The starting design was a 93-residue minibinder with two helices, set against a helical surface of the bacteriophage Gp15 protein from Blautia.

Target: MWAIYPDALDCGIRPELFWDSTLNEIMDMMESYVRCRARDRKQQISDNFILSKALALNLSTLFNEKAELCNPWDFYPQTFKEDKENYEHQKLEAELADYRDKRRRWADEFNRRRQQGM

Starting design: SRVNRLQDEVFAYKVRAWAYQLVLNFLQDPAAELQRKSDAAGGGDPDVNRKLRLAQGLIRIFQMLIASLRAKAARVERELRRAEREAARRRHH

This is the structural model for those sequences.
């Protein structure tokens, strides 16, 4: 018990909790702390890697006309599933609106030409 | 603990510097290609010159960011070494 007390404190186990806990409970808490810290560091590495990749891809659009901006759902598809669906819906609506606009302009030009060539 | 907090801080600066280094590395090939195009045109292609200036500017910005992050990591690492020595003395008392 005494030999692990400093290590338990380093894992955030308060002194009163340490003395009120069994050895097995202390070991379980320390193992949980180690697992959580390792998971958090791995997540932080992953997040910074994704940031660097997104930055590189988006910066490439400044030099490459064929490159497109990336979106959060390109990296986290399940987390951003609804956001992607909303984006695709809005894009379709904009394309339909643009088509209706082009058709109207074409019709106006057609009518203008008939008036001139009468 | 203070030691754990400082360890986490050093790690964060180093991981971010590593991430920005990846961006800097990615920019090297486009900048080199733009330099070749500019040289081939004798400096007479304004679109290539503009893109080259932009790529060079971005490289300088990321170099500065990386240097700043590494300096911050070094400063916190010195503080961490002091905190580790102090914690070791407390364990012997």
């Amino acid at each position: 018990m005494w030999a692990i007390y400093p290590d338990a404190l380093d894992c955030g186990i308060r002194p009163e909790l340490f003395w009120d806990s069994t050895l097995n409970e202390i070991m379980d808490m320390m193992e949980s702390y180690v697992r959580c810290r390792a998971r958090d560091r791995k997540q932080q590495i992953s997040d910074n890697f994704i940031l660097s990749k997104a930055l590189a891809l988006n910066l490439s659009t400044l030099f490459n006309e064929k490159a497109e901006l990336c979106n959060p759902w390109d990296f986290y598809p399940q987390t951003f599933k609804e956001d992607k669906e909303n984006y695709e819906h809005q894009k379709l609506e904009a394309e339909l609106a643009d088509y209706r606009d082009k058709r109207r302009r074409w019709a106006d030009e057609f009518n203008r030409r008939r008036q001139q060539g009468m | 603990s203070r030691v754990n907090r400082l360890q986490d801080e050093v790690f964060a600066y180093k991981v971010r510097a590593w991430a920005y280094q990846l961006v800097l590395n990615f920019l090297q090939d486009p900048a080199a290609e733009l330099q070749r195009k500019s040289d081939a045109a004798g400096g007479g292609d304004p679109d290539v010159n503009r893109k080259l200036r932009l790529a060079q500017g971005l490289i300088r910005i990321f170099q500065m960011l990386i240097a700043s992050l590494r300096a911050k990591a070094a400063r916190v690492e010195r503080e961490l070494r002091r905190a580790e020595r102090e914690a070791a003395r407390r364990r012997h008392h």

Helix 1 supplied most of the interface. At its polar end, the binder's N4, Q7 and D8 met the target's D10, Y33, R37 and R41. Next, its F11, V15, W18, A19, L22, V23 and F26 followed the target from R41 to S60. At the far end, the binder's L34 and the helix 2 residues L54, A55, L58 and F62 gathered around the target's L59, L62 and F63. All structures and binding effects described here came from a prediction model, and none was measured in a laboratory.

The first mutant was F11→W/K51→M. The binder's F11 lay against the target's R41, Q44 and I45, while its K51 grazed L62 and F63. Introducing the pair gave far looser predicted binding than the starting design. The model could not place the mutant reliably, so its contacts were unknown. Tryptophan may have been too bulky, but the two substitutions could not be separated.

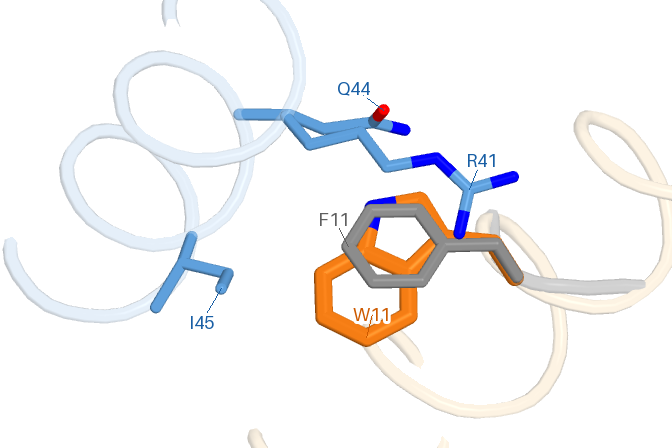
F11→W laid onto the earlier pose beside the target's R41, Q44 and I45, with the old side chain gray, the new one orange and target residues blue. Here and below, any dashes link polar atoms that lie close in one sampled model; the text follows the consensus of the predictions, so the two can differ.

In Q7→E/P30→Q, the outgoing glutamine had hydrogen-bonded to the target's R37, and the proline had no lasting target contact. Binding rose, per the model, and this became the best design so far. E7 formed a salt bridge with R37, and Q30 brushed the target's F63. The binder also gained contacts from N4 to R37, L27 to L59 and K51 to F63, while its L58 left L59. An acid suits an arginine partner, and removing proline may have steadied helix 1, so either could have helped.

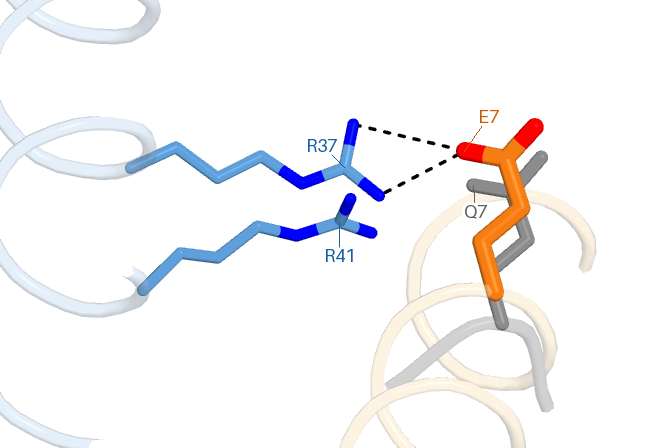
Q7→E with the target's R37 and R41.

R16→S/R91→K replaced two arginines. R16 hydrogen-bonded to the target's N48 and rested on L51, and R91 formed salt bridges with the target's D7 and D10. With both changed, predicted affinity decreased, and the mutant was dropped. S16 scarcely reached N48 and K91 had no consistent partner. The binder's F62 picked up the target's L55, but N4 lost its backbone hydrogen bond to R37. Lost reach at either position could have been responsible.

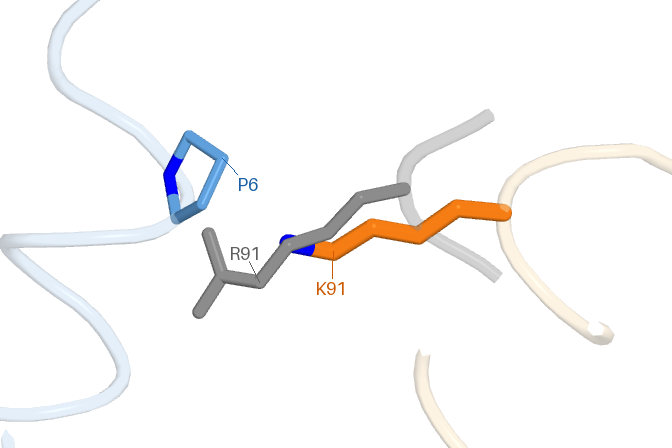
R91→K near the target's P6, with the old binder laid onto the new pose.

F11→H changed only the ring lying against the target's R41, Q44 and I45. Its computed effect on binding was unfavorable, so F11 stayed. Histidine still touched R41 and I45 and added a hydrogen bond to Q44. That bond apparently did not repay the loss of a larger, more hydrophobic ring.

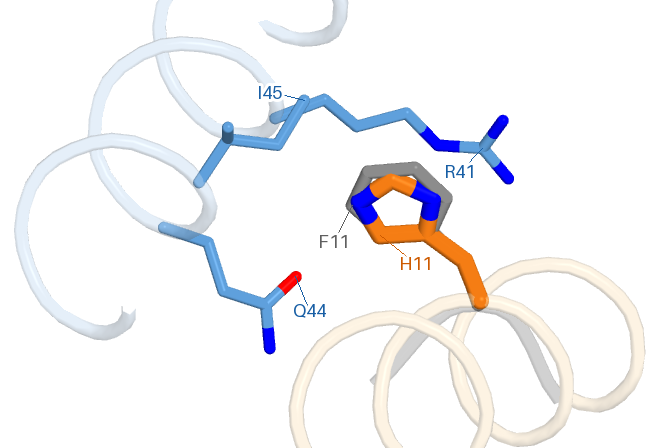
F11→H with the target's R41, Q44 and I45.

F11→L/F62→Y altered the same phenylalanine along with one that touched the target's L59. Benchmarked against the best design so far, it ranked far lower for predicted binding and was discarded. L11 retained only R41, and Y62 skimmed the target's L55 and L59. The binder's W18 also lost I45, and R91 lost the target's D7. Leucine probably covered too little surface, though a hydroxyl beside the target's leucines may have contributed.

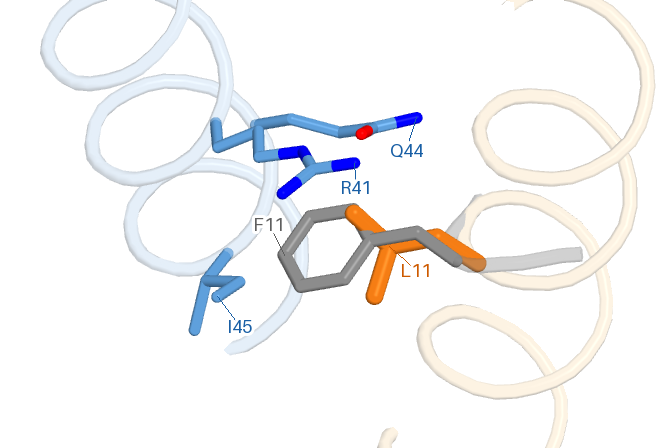
F11→L with the target's R41, Q44 and I45.

R16→F put an aromatic ring where arginine had met the target's N48 and L51. The model suggested a far less potent binder, and R16 was retained. No dependable pose emerged to explain the result. Like serine, phenylalanine lacks arginine's combination of a long, flexible stem and a charged, hydrogen-bonding tip, which this site may need.

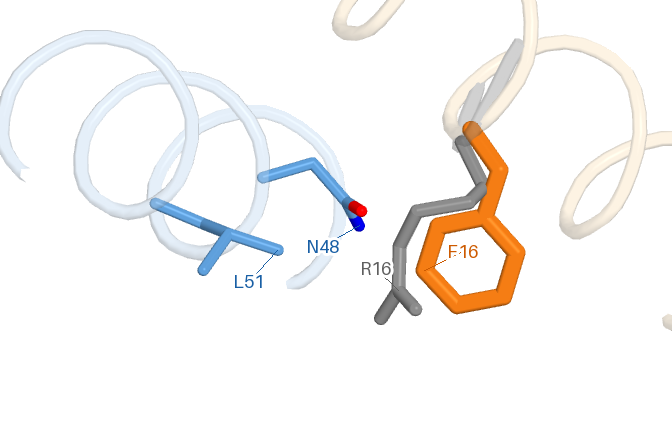
R16→F laid onto the earlier pose beside the target's N48 and L51.

V15→D/W18→F changed a valine touching the target's I45 and N48 and a tryptophan touching I45 and F49. With both introduced, predicted binding stayed about steady, and neither was adopted. D15 kept the valine's partners and hydrogen-bonded to N48, whereas F18 made no persistent contact and R91 lost the target's D7. The new bond may have offset these losses, or the lost contacts may have mattered little.

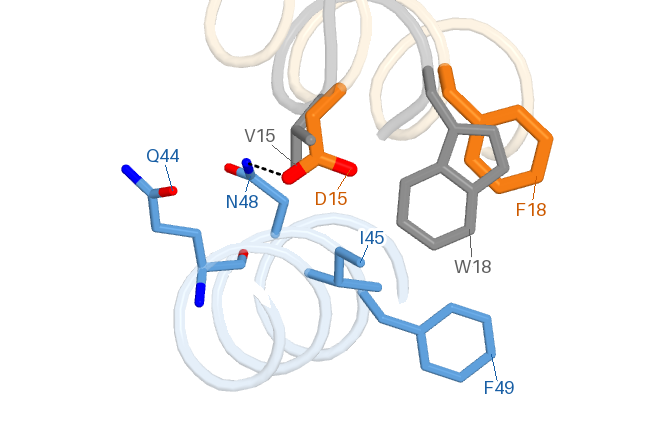
V15→D/W18→F with the target's Q44, I45, N48 and F49.

V23→I added one carbon to a side chain seated against the target's S52 and L55. Modelled binding dropped sharply, so the valine remained. Isoleucine kept both partners, but the binder's R16 lost the target's L51, and both L27 and F62 lost L59. This suggested a fit so close that a little extra volume pushed neighboring surfaces apart.

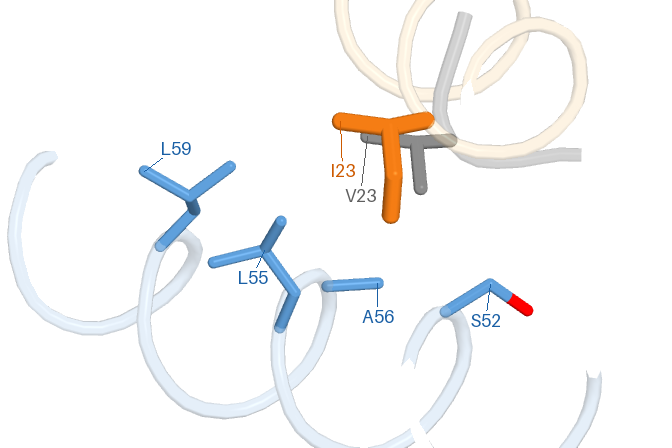
V23→I with the target's S52, L55, A56 and L59.

L54→I rearranged a side chain that touched the target's L62 and F63. Predicted affinity increased, and the substitution joined Q7→E/P30→Q in the best design so far. I54 touched only F63, and the binder's Q30 now settled against that ring too. Branching closer to the backbone may have let the binder fit around F63 more snugly.

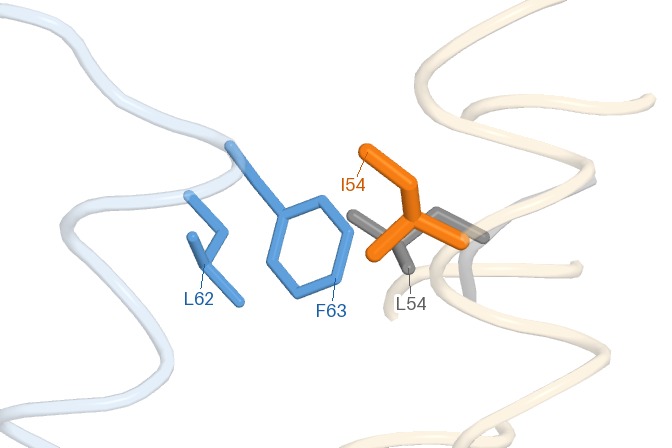
L54→I with the target's L62 and F63.

F11→H was evaluated again with I54 present, the phenylalanine still lying against the target's R41, Q44 and I45. The model's call on binding was unfavorable, and the mutant was set aside. As before, histidine touched R41 and I45 and hydrogen-bonded to Q44, reinforcing the inference that this site preferred a nonpolar ring.

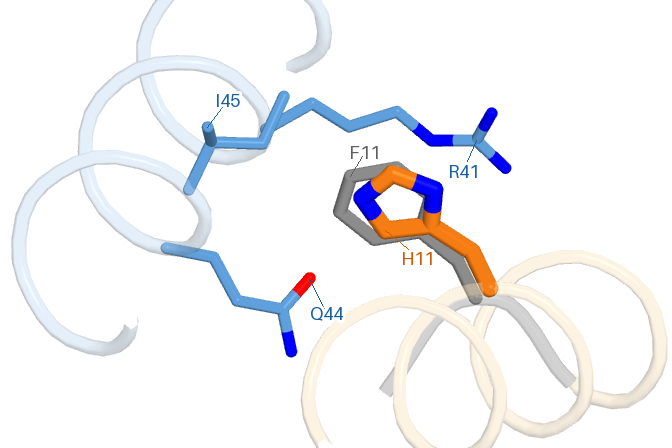
F11→H in the I54 background, with the target's R41, Q44 and I45.

M64→R changed a helix 2 residue with no regular target contact. Compared with the best design so far, the mutant ranked higher for predicted binding and took its place. R64 did not engage the target either, so contacts did not explain the gain. Arginine might have suited the binder's own surface better.

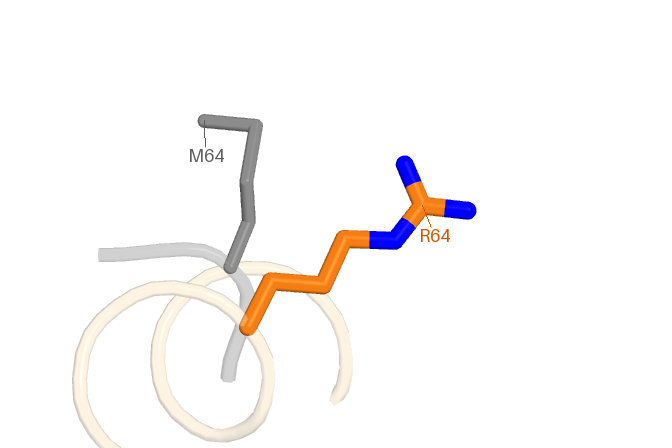
M64→R, with no target residue close enough to be drawn.

E7→D/A55→S shortened the acid paired with the target's R37 and added a hydroxyl to an alanine touching F63. The mutant was predicted to be about equally potent at binding and was not kept. The binder's D7 formed salt bridges with R37 and R41 and a backbone hydrogen bond to R41, while S55 stayed on F63. However, N4 lost a hydrogen bond to R37 and Q30 lost F63, so gains and losses may have balanced.

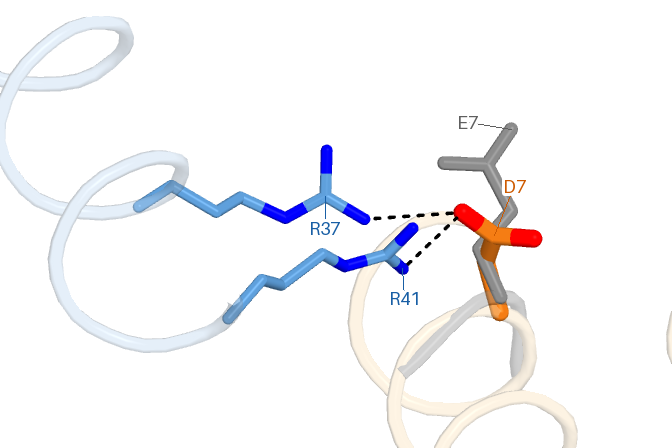
E7→D with the target's R37 and R41.

N4→V removed an amide that hydrogen-bonded to the target's Y33, R37 and D10 backbone. Introducing valine left predicted binding roughly unchanged, and N4 stayed. V4 only grazed those residues, and the binder's E7 lost its salt bridge with R37. These bonds evidently added little, perhaps because water competes for polar groups at the edge of an interface.

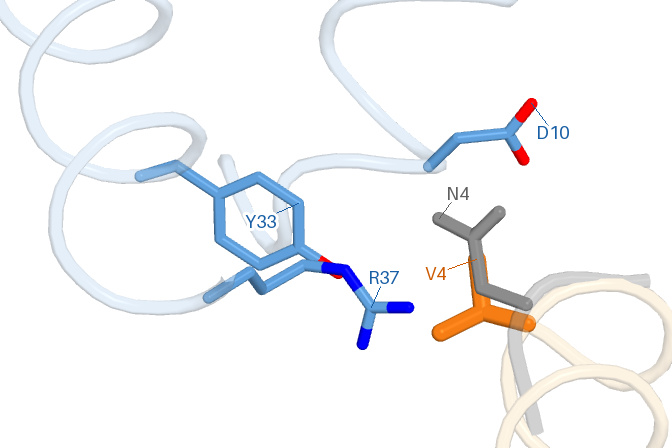
N4→V with the target's D10, Y33 and R37.

F11→Q/K51→F replaced the ring on the target's R41, Q44 and I45, and a lysine that now touched F63 and hydrogen-bonded to its backbone. Binding fell steeply, per the model, and both were dropped. Q11 hydrogen-bonded to R41 and Q44 but gave up I45, while F51 touched F63 without the backbone bond. The binder's D8 lost its salt bridge with R41, and L27 and Q30 lost F63. Both ends of the interface were disturbed, so neither substitution could be singled out.

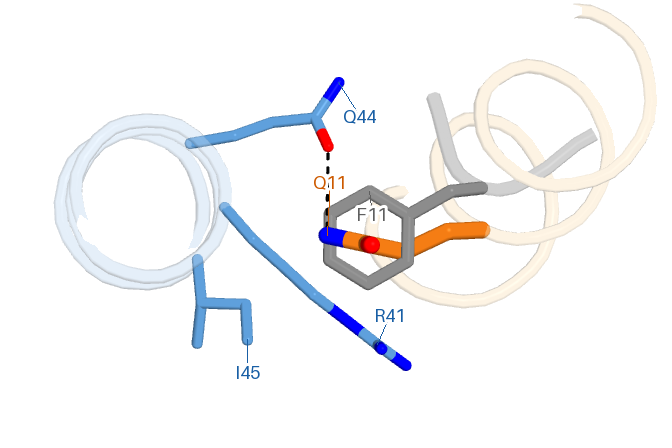
F11→Q with the target's R41, Q44 and I45.

L34→I changed another leucine bordering the target's F63. Affinity was predicted to stay about where it was, and L34 was retained. Isoleucine made the same contact, suggesting that either hydrophobic shape served here.

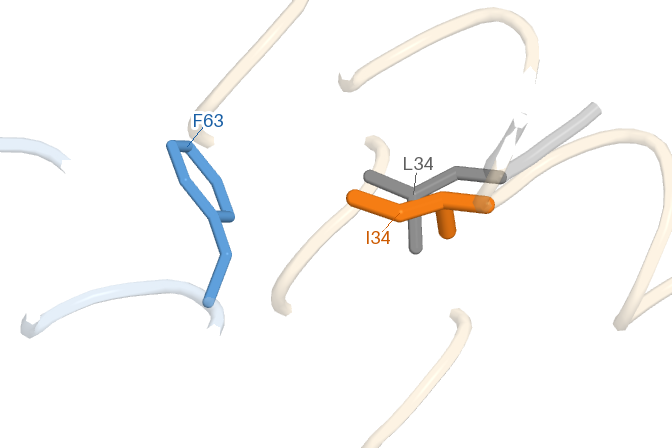
L34→I with the target's F63.

A19→S added a hydroxyl to an alanine resting against the target's N48. The computed effect on binding was about neutral, and it was not carried forward. Serine kept the contact and hydrogen-bonded to the N48 backbone. The bond may merely have covered the cost of taking a hydroxyl out of water.

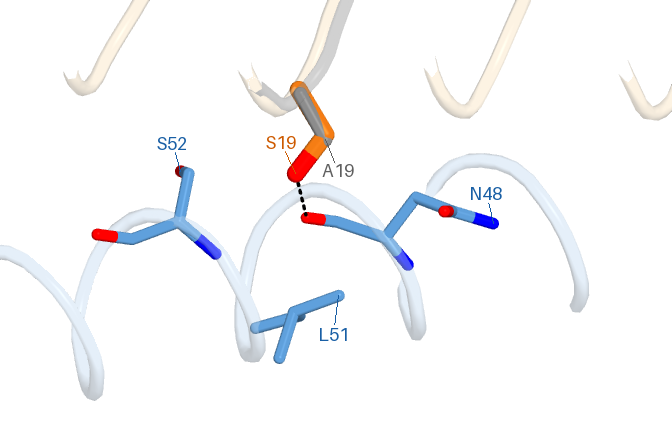
A19→S with the target's N48, L51 and S52.

A55→Q lengthened the alanine facing the target's F63. Against the best design so far, it ranked lower for predicted binding and was discarded. Q55 still touched F63, and the binder's F62 gained the target's L55, but L27 and Q30 lost F63 and F26 lost S60. The longer side chain probably crowded its neighbors away from the target.

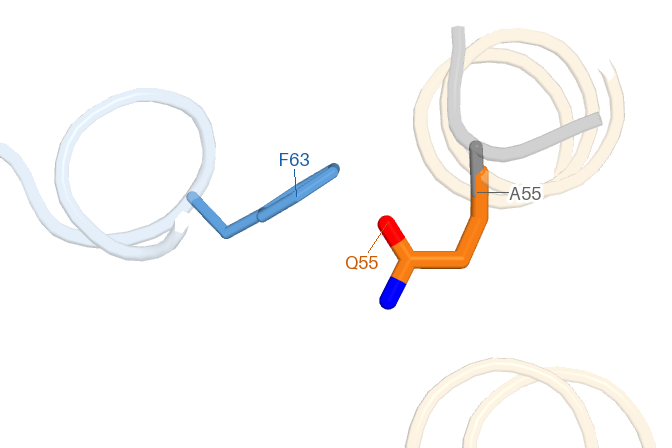
A55→Q with the target's F63.

A55→Y placed an aromatic ring at that same contact with the target's F63. The model indicated a far less potent binder, so A55 remained. Tyrosine touched F63, but the binder's L27, Q30 and L34 all lost it. Size seemed the likely cause: serine had been tolerated alongside E7→D, glutamine had hurt, and tyrosine hurt more.

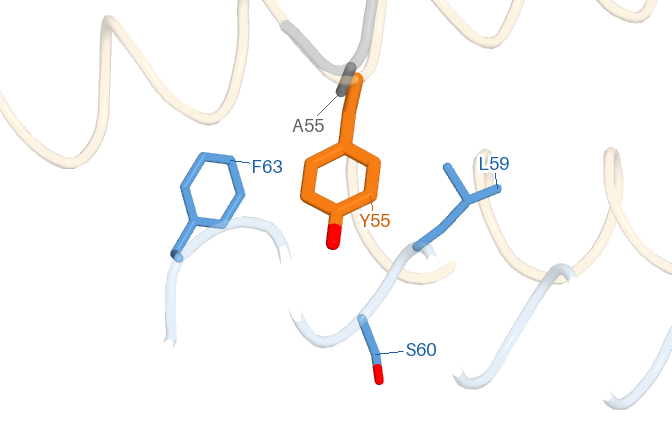
A55→Y with the target's L59, S60 and F63.

The best design overall carried Q7→E/P30→Q/L54→I/M64→R. Its predicted binding ranked far above that of the starting design, and its interface was modelled with confidence.

Final design: SRVNRLEDEVFAYKVRAWAYQLVLNFLQDQAAELQRKSDAAGGGDPDVNRKLRIAQGLIRIFQRLIASLRAKAARVERELRRAEREAARRRHH

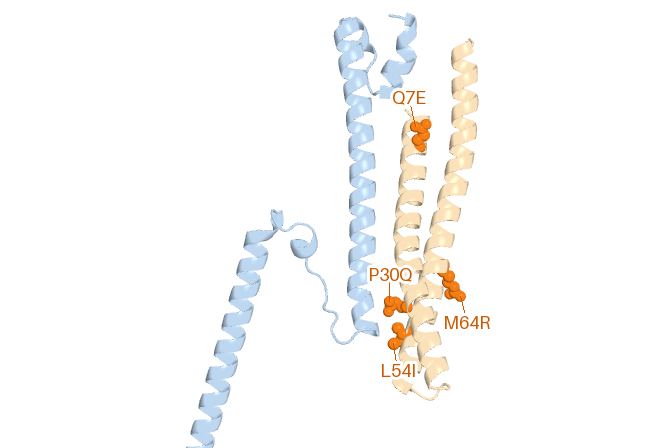
The final complex, with the target pale blue, the binder pale orange and side chains that differ from the start as orange spheres.

For this target, the predictions favored a closely fitted, largely hydrophobic face along helix 1. They favored phenylalanine at binder position 11, against the target's R41, Q44 and I45. Every mutant that replaced it fared worse, though only histidine was tested alone. They also favored arginine at 16 beside the target's N48 and L51, and valine at 23 against S52 and L55.

Around the target's F63, the preferred arrangement was isoleucine at binder position 54, a small residue at 55 and leucine or isoleucine at 34, leaving room for L27, Q30 and K51 to reach the ring. At the polar end, the favored designs presented acids at 7 and 8 to the target's R37 and R41, although the benefit of E7 was never separated from that of Q30. Arginine was preferred to methionine at 64, away from the target, while positions 4 and 19 tolerated the substitutions tried.

The predictions argued against extra bulk at binder positions 23 and 55, phenylalanine at 16, and trading the nonpolar ring at 11 for hydrogen bonds.